Biochemist: The target is a DUF3168 domain-containing protein from Bacillota, and the binder is a 92-residue minibinder.
Target sequence: MIKLRKELLSLLNALHPRVYYQDAPDNAQYPYIVFDFPTSSFDGGGLEVVTVDIDGWARPKDGDTTELELLMEKIKDIDKTTCSNDGFAATFYLENRLALTDDDKKIKRRKFIFQARVFDRS
Starting binder sequence: GPPPPRRMTIQELPIYIEIVKRLLRRNRRAGANYVYELFFGGPGASSSSVTAPGRPPTPAEIERLRRYAEKQEELVRYLDELRREYERRLRQ

The predicted pose of the binder on its target:
Amino acid sequence: MIKLRKELLSLLNALHPRVYYQDAPDNAQYPYIVFDFPTSSFDGGGLEVVTVDIDGWARPKDGDTTELELLMEKIKDIDKTTCSNDGFAATFYLENRLALTDDDKKIKRRKFIFQARVFDRS
Amino acid sequence: GPPPPRRMTIQELPIYIEIVKRLLRRNRRAGANYVYELFFGGPGASSSSVTAPGRPPTPAEIERLRRYAEKQEELVRYLDELRREYERRLRQ
Repeated sequence: MIKLRKELLSLLNALHPRVYYQDAPDNAQYPYIVFDFPTSSFDGGGLEVVTVDIDGWARPKDGDTTELELLMEKIKDIDKTTCSNDGFAATFYLENRLALTDDDKKIKRRKFIFQARVFDRS
Repeated sequence: GPPPPRRMTIQELPIYIEIVKRLLRRNRRAGANYVYELFFGGPGASSSSVTAPGRPPTPAEIERLRRYAEKQEELVRYLDELRREYERRLRQ
């Protein structure tokens, strides 16, 4: 998981500067990305299938979600890409897209759920 | 670790339930295929590493079987947690 975390953090930071693993700081500036690995299964031969959550968070002044939507479209481009390094490889497949509501109606949240197919021979 | 279901939105719960069900099926299939390879000499077996009838599995083979079993138990537990939380929310 450490290698997957580092590679995905690098991939997402190429798209946006504010990317956090699991939790954003309380004072994080919007918009930002949070990612996590909620669960996985083994698939034999060194392959692991990992569920990947990637959330975009925004607090637009007028409720306009266009900036967040454009950010999520950049993240969508991870779909069907492979990152690899020294006996490690991960390929991402987009499986779900959600628009989520928050108790604070000014906060806008979009979630992508990817399946990552991960090989680690190191 | 997996996020507690109580932190999920009502929209997320059924999606994660279906994801975990698919991961369970995948893990069961991979484990069963590995058992078949150990006892029937599947295509990936080396000439000296295949478990012949009556030969016990190696420690590495036992550990791999154990990892499939541990993942199975983990996914079943998480699926039960997700189902309980979803049912709780539907009763509100």
Structures and effects alike come from computation, with modelled interfaces being scored, and nothing here was measured in an experiment. The first candidate makes two changes to the starting design: p.Thr9Ile, in the loop before helix 1, and p.Arg26Gln, on helix 1. How does it fare?

Structural biologist: It is predicted to bind far worse, so the starting design remains the working design. Arg26 forms a salt bridge with the target's Asp43 and lies against its Val49. Gln26 only grazes the surface, and the salt bridge is gone. Residue 9 makes the same slight contacts either way, but nearby Gln11 loses its hydrogen bond to the backbone of the target's Ala99. A neutral side chain cannot replace Arg26's charge beside an aspartate, which probably contributes, though the two changes were not separated.

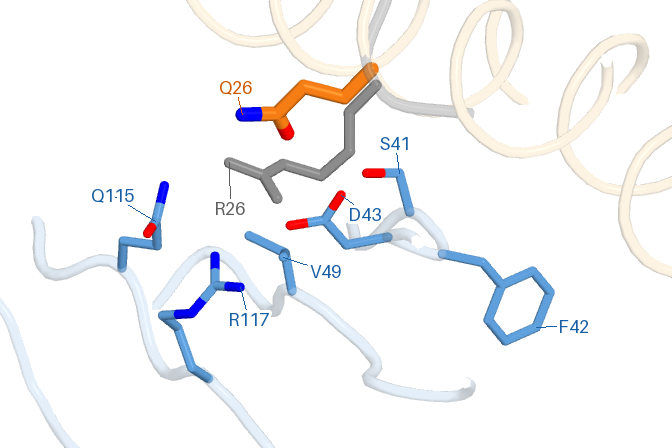
Close-up of p.Arg26Gln, with the old side chain gray, the new one orange and the target's residues, including Asp43 and Val49, blue. Only one of the repeated predictions is pictured each time, with dashes for its possible hydrogen bonds; the description keeps to bonds found in a majority of the models.

Biochemist: Next, a single change in the same loop of the starting design: p.Met8Phe. What does the larger aromatic residue do?

Structural biologist: This candidate is predicted to bind better, and it becomes the working design. Met8 has no steady contact with the target, and Phe8 makes only a slight one, with Asp53. Elsewhere, the binder's Tyr16 gains a hydrogen bond to the target's Lys111 but loses its contact with Pro38. The new bond may help, but such small shifts don't fully explain the gain.

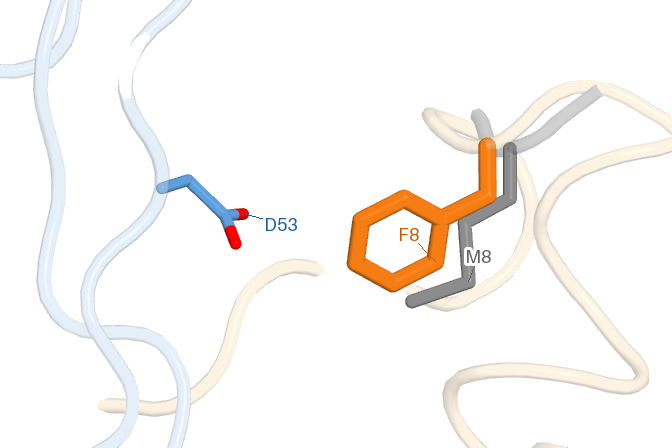
Close-up of p.Met8Phe beside the target's Asp53.

Biochemist: With Phe8 carried forward, take p.Glu12Lys on helix 1 together with p.Leu75Ile on helix 2.

Structural biologist: The pair is predicted to weaken binding greatly, so the working design stays. Glu12 forms salt bridges with the target's Arg109 and Lys111 and rests against Leu100. The model can't place the double variant reliably, so there are no new contacts to read. The likely problem is charge: Lys12 would put a positive group where the target already has two. Leu75 touches Ser40 and Ser41 only lightly, but its share of the loss is unknown.

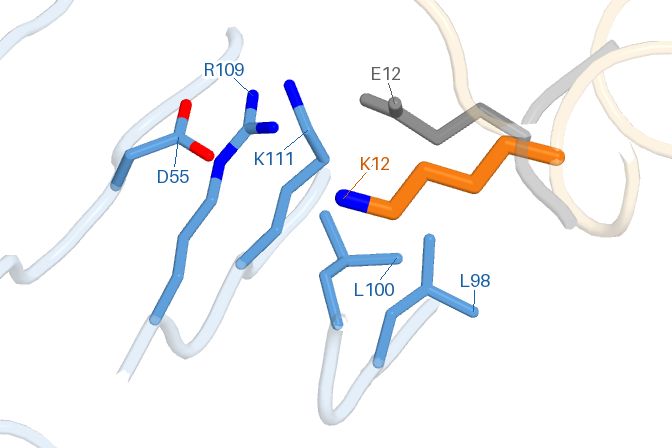
Close-up of p.Glu12Lys, laid onto the earlier design's pose, near the target's Arg109, Lys111 and Leu100.

Biochemist: What about p.Asn27Phe alone, on helix 1?

Structural biologist: That change is predicted to make binding far worse, and the working design is kept. Asn27 brushes the target's Ser41 and Phe42, while Phe27 sits firmly against Phe42. The binder's Arg64 also gains a hydrogen bond to the backbone of Gly44. Against that, Leu23 loses its contacts with Thr39 and Ser40, and Lys71 loses its hydrogen bond to Ser40. The bulky ring probably costs more in neighboring contacts than it earns on Phe42.

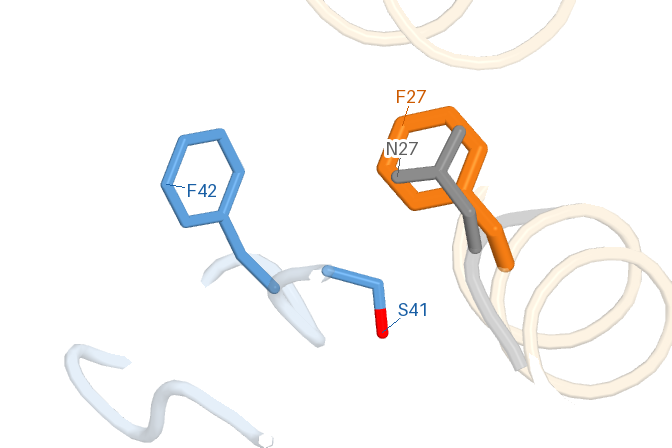
Close-up of p.Asn27Phe with the target's Ser41 and Phe42.

Biochemist: Now leucine at that position, paired with a change on helix 2: p.Asn27Leu and p.Lys71Leu.

Structural biologist: Binding is again predicted to be far worse, so nothing is carried forward. Leu27 touches Ser41 and Phe42 as lightly as Asn27 does. The clearer difference is at residue 71: Lys71 hydrogen-bonds to the target's Ser40 and lies along Ser40, Ser41 and Phe42, whereas Leu71 keeps only Phe42. A greasy side chain can't hydrogen-bond to serine, which may explain part of the loss, but the pair leaves the blame shared.

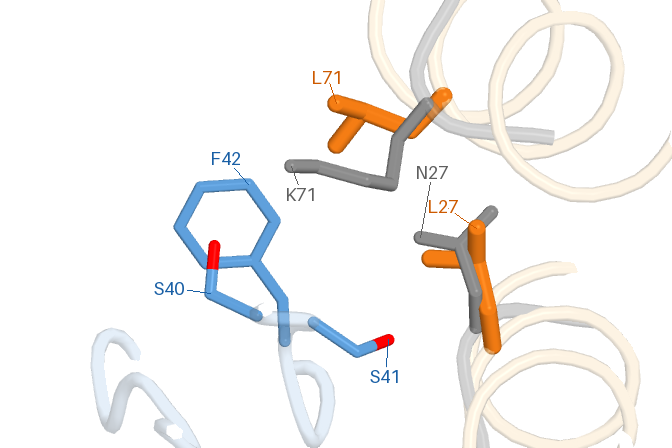
Close-up of p.Lys71Leu and p.Asn27Leu around the target's Ser40, Ser41 and Phe42.

Biochemist: Two adjacent helix 1 residues come next: p.Arg22Tyr and p.Leu23Glu.

Structural biologist: The prediction shows about the same binding, so the working design is unchanged. Arg22 has a salt bridge with the target's Glu95, and Tyr22 has no steady contact at all. Glu23 keeps most of Leu23's surface, loses Val49, and adds hydrogen bonds to Thr39 and Thr51. Nearby, Arg26 trades its salt bridge with Asp43 for a hydrogen bond to Ser41 and contact with Phe42, while Asn27 bonds to the backbone of Phe42. These polar gains may offset the lost ionic pairs.

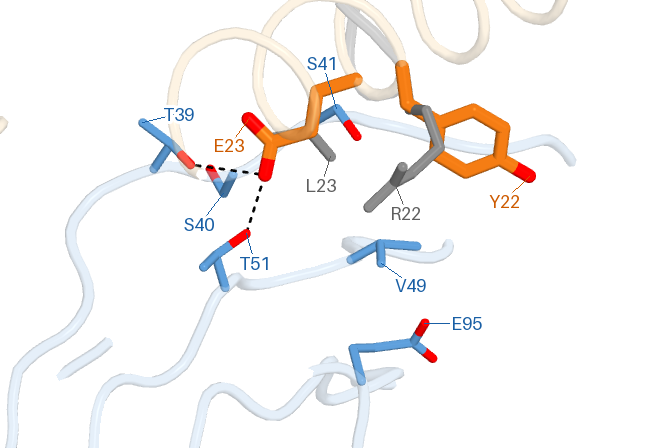
Close-up of p.Leu23Glu and p.Arg22Tyr, with the target's Thr39, Thr51 and Glu95 among the residues drawn.

Biochemist: And two lysines side by side on helix 1, p.Arg26Lys with p.Asn27Lys?

Structural biologist: They are predicted to weaken binding by a large margin, and the working design stands. In it, Arg26 pairs with the target's Asp43 and rests on Val49, while Asn27 lightly touches Ser41 and Phe42. The variant's placement is too uncertain to show what replaces those contacts. Lys26 keeps the positive charge, so charge alone can't account for the result, and the pairing hides which lysine matters more.

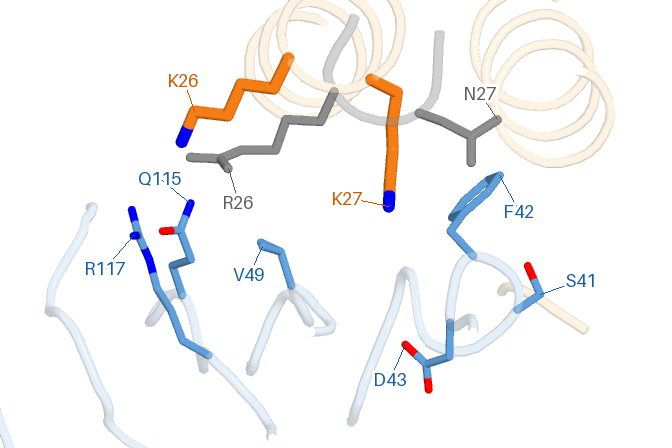
Close-up of p.Arg26Lys and p.Asn27Lys near the target's Ser41, Phe42, Asp43 and Val49.

Biochemist: Consider p.Arg7Leu in the first loop with p.Ala30Gly toward the end of helix 1.

Structural biologist: This candidate is predicted to bind worse, so both changes are dropped. Arg7 just reaches the target's Asp23, and Leu7 has no steady contact. Ala30 lies against Asp43, and Gly30 has no side chain to do so. Losing even a small contact at each site may add up, but neither change is tested alone.

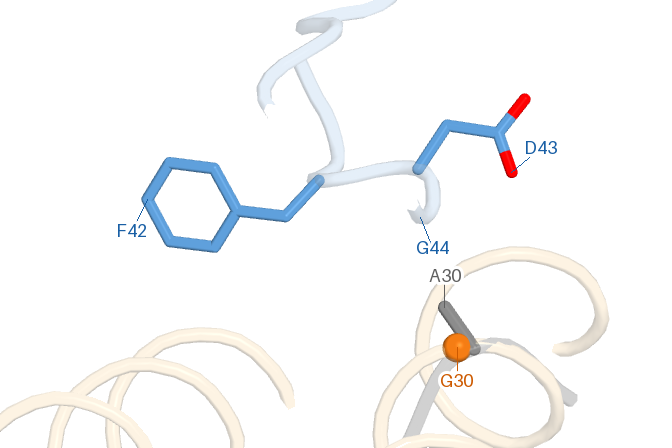
Close-up of p.Ala30Gly by the target's Phe42, Asp43 and Gly44.

Biochemist: What if residue 30 is made larger instead, with p.Ala30Met alongside p.Arg26Leu?

Structural biologist: Binding is predicted to be weaker, and the working design remains. Met30 keeps the contact with the target's Asp43 and adds Gly44. Leu26 touches Asp43 and Val49 but can't form Arg26's salt bridge with that aspartate. So the candidate has more contact at residue 30 and still falls behind. Placing an uncharged, greasy side chain against an acid is a plausible cause, though Met30 can't be cleared.

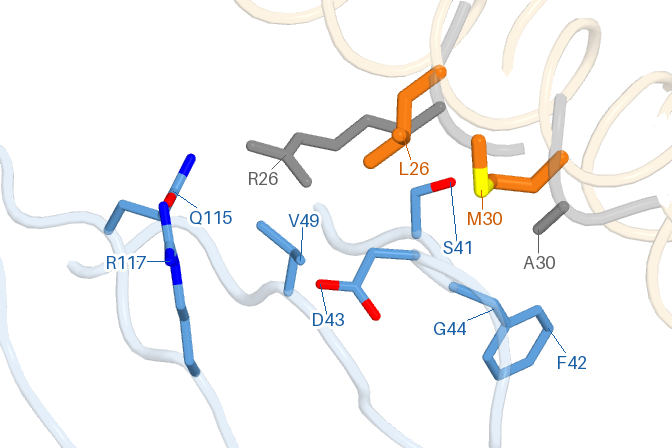
Close-up of p.Arg26Leu and p.Ala30Met, with the target's Asp43, Gly44 and Val49 among the residues drawn.

Biochemist: Back to helix 2, with one change: p.Leu75Phe.

Structural biologist: It is predicted to bind worse, so Leu75 is retained. Leu75 only skims the target's Ser40 and Ser41, while Phe75 settles more fully on Ser41. The binder's Ile15 also gains contact with Asn96. In exchange, Leu23 loses Thr39 and Ser40. The larger ring may disturb its surroundings more than its own contact repays.

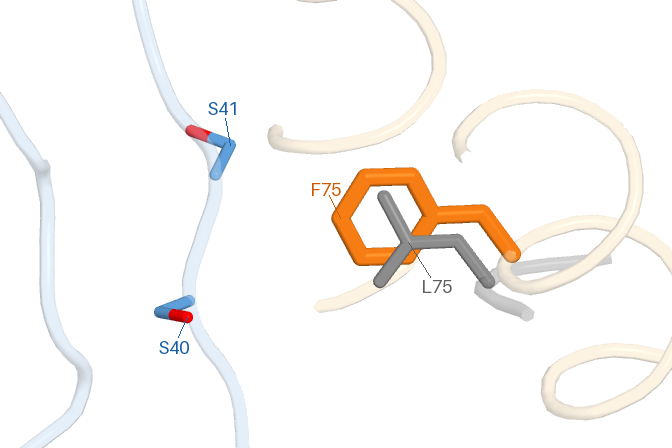
Close-up of p.Leu75Phe with the target's Ser40 and Ser41.

Biochemist: Then p.Arg7Phe in the loop, together with p.Glu12Ile on helix 1.

Structural biologist: The two are predicted to make binding far worse, leaving the working design in place. Once more the model finds no dependable placement, so only the old contacts can be discussed. Glu12 holds salt bridges to the target's Arg109 and Lys111, and Arg7 has just a light touch on Asp23. Isoleucine has no charge to offer those two basic residues, which probably matters, but Phe7 may contribute too.

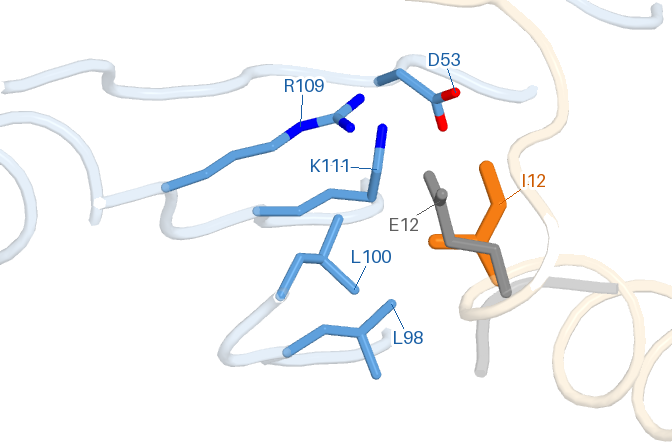
Close-up of p.Glu12Ile near the target's Arg109, Lys111 and Leu100.

Biochemist: How about p.Ala32Ser, near the end of helix 1?

Structural biologist: Little changes: binding is predicted to be about the same, and the working design is kept. Neither Ala32 nor Ser32 makes a steady contact with the target. A small swap away from the interface would be expected to have little effect.

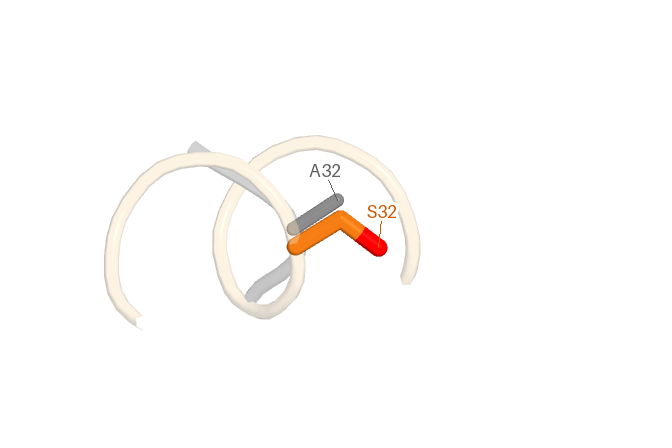
Close-up of p.Ala32Ser, where no target residue is close enough to be drawn.

Biochemist: The following candidate combines p.Leu23Asn on helix 1 with p.Arg83Gln on helix 2.

Structural biologist: Together they are predicted to strengthen binding, and the working design now carries Phe8, Asn23 and Gln83. Leu23 lies over the target's Thr39, Ser40, Ser41 and Val49. Asn23 covers less, keeping Ser41, but hydrogen-bonds to Thr39. Arg26 gives up its salt bridge with Asp43 for a hydrogen bond to Ser41 and contact with Phe42, and Val20 now reaches Thr39. A polar side chain probably suits this threonine and serine patch. Residue 83 has no steady contact before or after, though its effect isn't isolated.

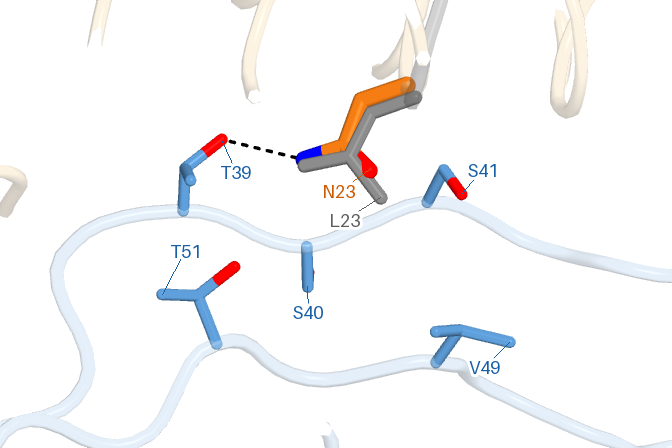
Close-up of p.Leu23Asn with the target's Thr39, Ser40, Ser41, Val49 and Thr51.

Biochemist: On that new working design, try p.Asn27Gln with p.Lys71Ile.

Structural biologist: The pair is predicted to bind worse, so it goes no further. Asn27 now hydrogen-bonds to the backbone of the target's Phe42, and Gln27 does the same. Ile71, however, touches only Phe42, losing Lys71's hydrogen bond to Ser40 and its contact with Ser41. Tyr68 on the binder also leaves Phe42, although Asn23 gains a hydrogen bond to Ser41. The missing polar group at residue 71 is the likelier cause, but not a proven one.

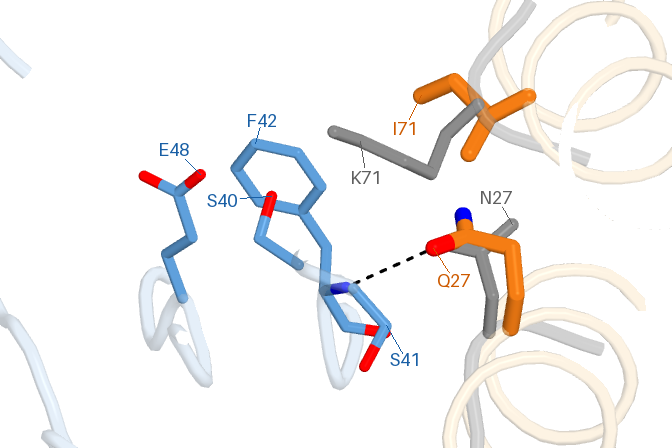
Close-up of p.Lys71Ile and p.Asn27Gln around the target's Ser40, Ser41, Phe42 and Glu48.

Biochemist: Near the start of the chain, what does p.Pro3Arg do?

Structural biologist: Binding is predicted to hold at about the same level, so Pro3 stays. Pro3 rests on the target's Pro38. Arg3 does too, and adds salt bridges with Asp36 and Asp53 plus a hydrogen bond between its backbone and that of Pro38. But it also sits close to Lys111, and Tyr16 loses its hydrogen bond to that lysine. The new attractions may be offset by repulsion between like charges.

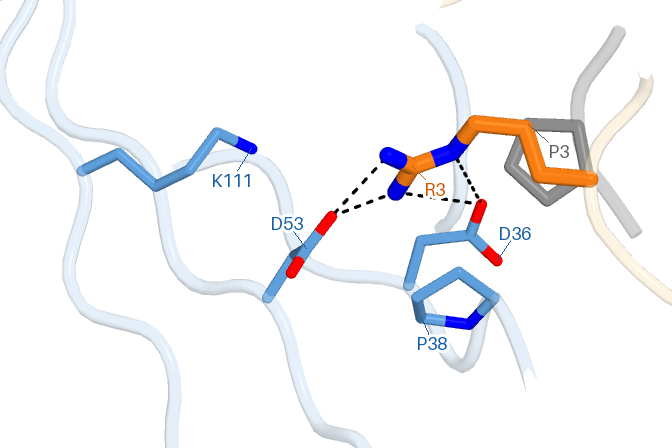
Close-up of p.Pro3Arg with the target's Asp36, Pro38, Asp53 and Lys111.

Biochemist: And p.Tyr16Trp, in the middle of the helix 1 contact surface?

Structural biologist: No clear difference is predicted in binding, and Tyr16 is retained. Tyr16 hydrogen-bonds to the target's Asp53 and Lys111 and lies against Asp53 and Ile113. Trp16 loses both hydrogen bonds but spreads further, adding Pro38 and Thr51. Glu12 also loses its salt bridge with Arg109. Wider aromatic contact seems to make up for the lost polar ones.

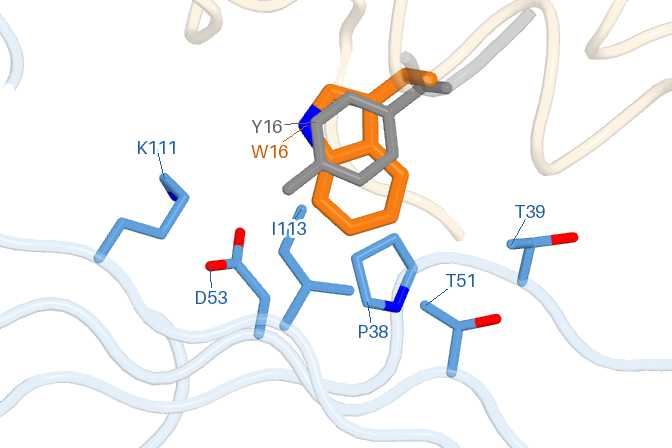
Close-up of p.Tyr16Trp, with the target's Pro38, Thr51, Asp53, Lys111 and Ile113 among the residues drawn.

Biochemist: Returning to residue 3, this time with p.Pro3Met?

Structural biologist: The predicted binding is about the same, so the working design doesn't move. Met3 keeps the target's Pro38, adds Asp36, and forms a backbone-to-backbone hydrogen bond with Pro38. Ile19 loses its contact with Thr51, while Tyr68 gains a hydrogen bond to the backbone of Asp43. The extra contacts bring no clear benefit, perhaps because gains and losses balance.

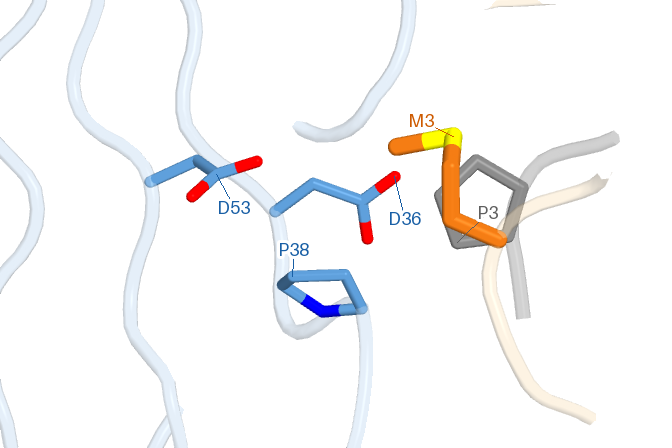
Close-up of p.Pro3Met with the target's Asp36, Pro38 and Asp53.

Biochemist: One residue earlier, p.Pro2Ala?

Structural biologist: This one is predicted to bind about as well as the working design, which is left as it is. Pro2 and Ala2 both make the same faint contact with the target's Pro38. With so little resting on this side chain, trimming it would be expected to cost little.

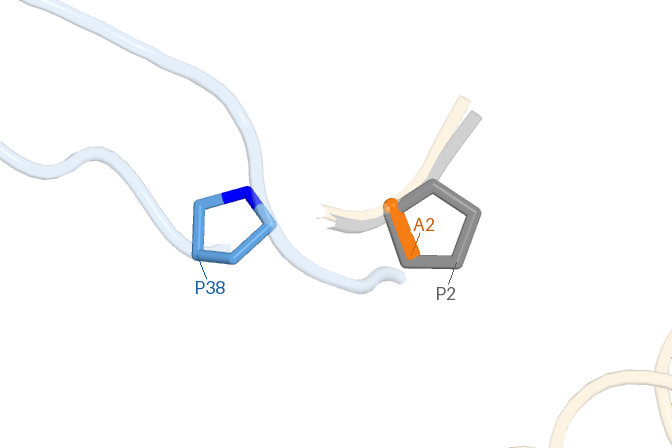
Close-up of p.Pro2Ala beside the target's Pro38.

Biochemist: And p.Phe8Trp, enlarging the aromatic residue already carried forward?

Structural biologist: Predicted binding is essentially level, so Phe8 remains. Phe8 lightly touches the target's Pro38 and Asp53. Trp8 sits more firmly on Pro38, and Ile19 regains contact with Ile113. Either aromatic ring appears to be accommodated here, with no clear reward for the larger one.

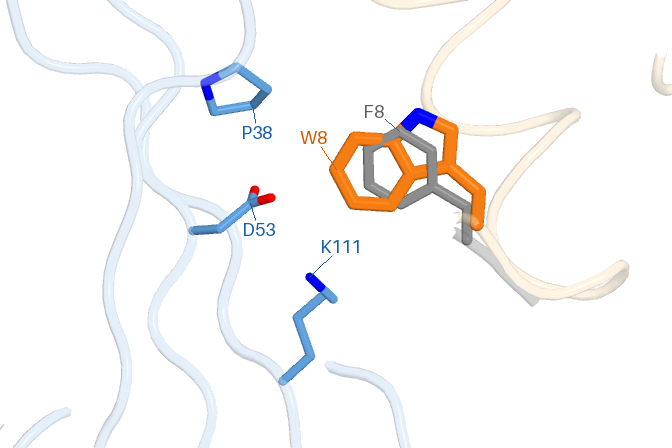
Close-up of p.Phe8Trp with the target's Pro38, Asp53 and Lys111.

Biochemist: Which design comes out best overall?

Structural biologist: The one carrying p.Met8Phe, p.Leu23Asn and p.Arg83Gln. It is predicted to bind far better than the starting design, and its modelled interface is a confident one.
Final binder sequence: GPPPPRRFTIQELPIYIEIVKRNLRRNRRAGANYVYELFFGGPGASSSSVTAPGRPPTPAEIERLRRYAEKQEELVRYLDELQREYERRLRQ

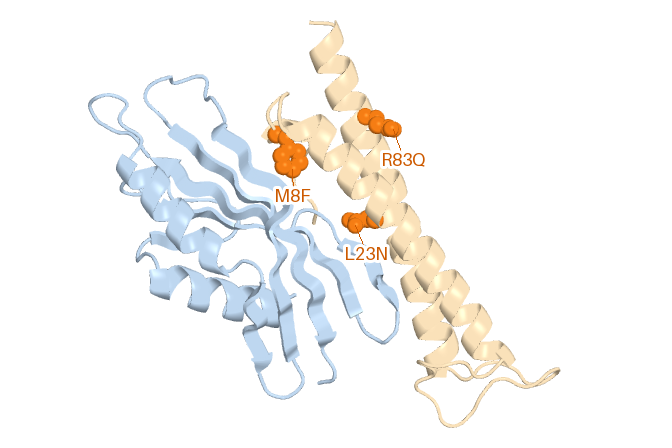
The whole final complex, with the target pale blue, the binder pale orange and the side chains that differ from the start shown as orange spheres.

Biochemist: So what does this target want from a binder?

Structural biologist: The predictions favor a helix 1 that matches the target's charges and polar patches. An acid at residue 12 faces Arg109 and Lys111; both replacements, lysine and isoleucine, go with large predicted losses, though each came with a second change. Arginine at residue 26 is favored beside Asp43, Ser41 and Phe42. Glutamine, lysine and leucine all fare worse there, again always in pairs.

At residue 23, asparagine suits Thr39 and Ser41. Residue 27 favors a modest polar side chain: phenylalanine alone is far worse, and leucine and lysine fail in combinations. On helix 2, Lys71 is worth keeping for Ser40 and Phe42, since both greasy replacements accompany losses. Leu75 should not become phenylalanine.

Aromatic residues suit positions 8 and 16, where tryptophan does about as well as the residue it replaces. Residues 2 and 3 are tolerant, so extra contacts there promise little. Arg22 pairs with Glu95, yet losing that salt bridge is tolerated when Glu23 comes with it. Ala30 is best left alone until its changes are tested singly.

What to avoid, then, is a positive or greasy side chain facing Arg109 and Lys111, loss of the arginine near Asp43, and bulk added over Ser41 and Phe42 at the expense of neighboring contacts.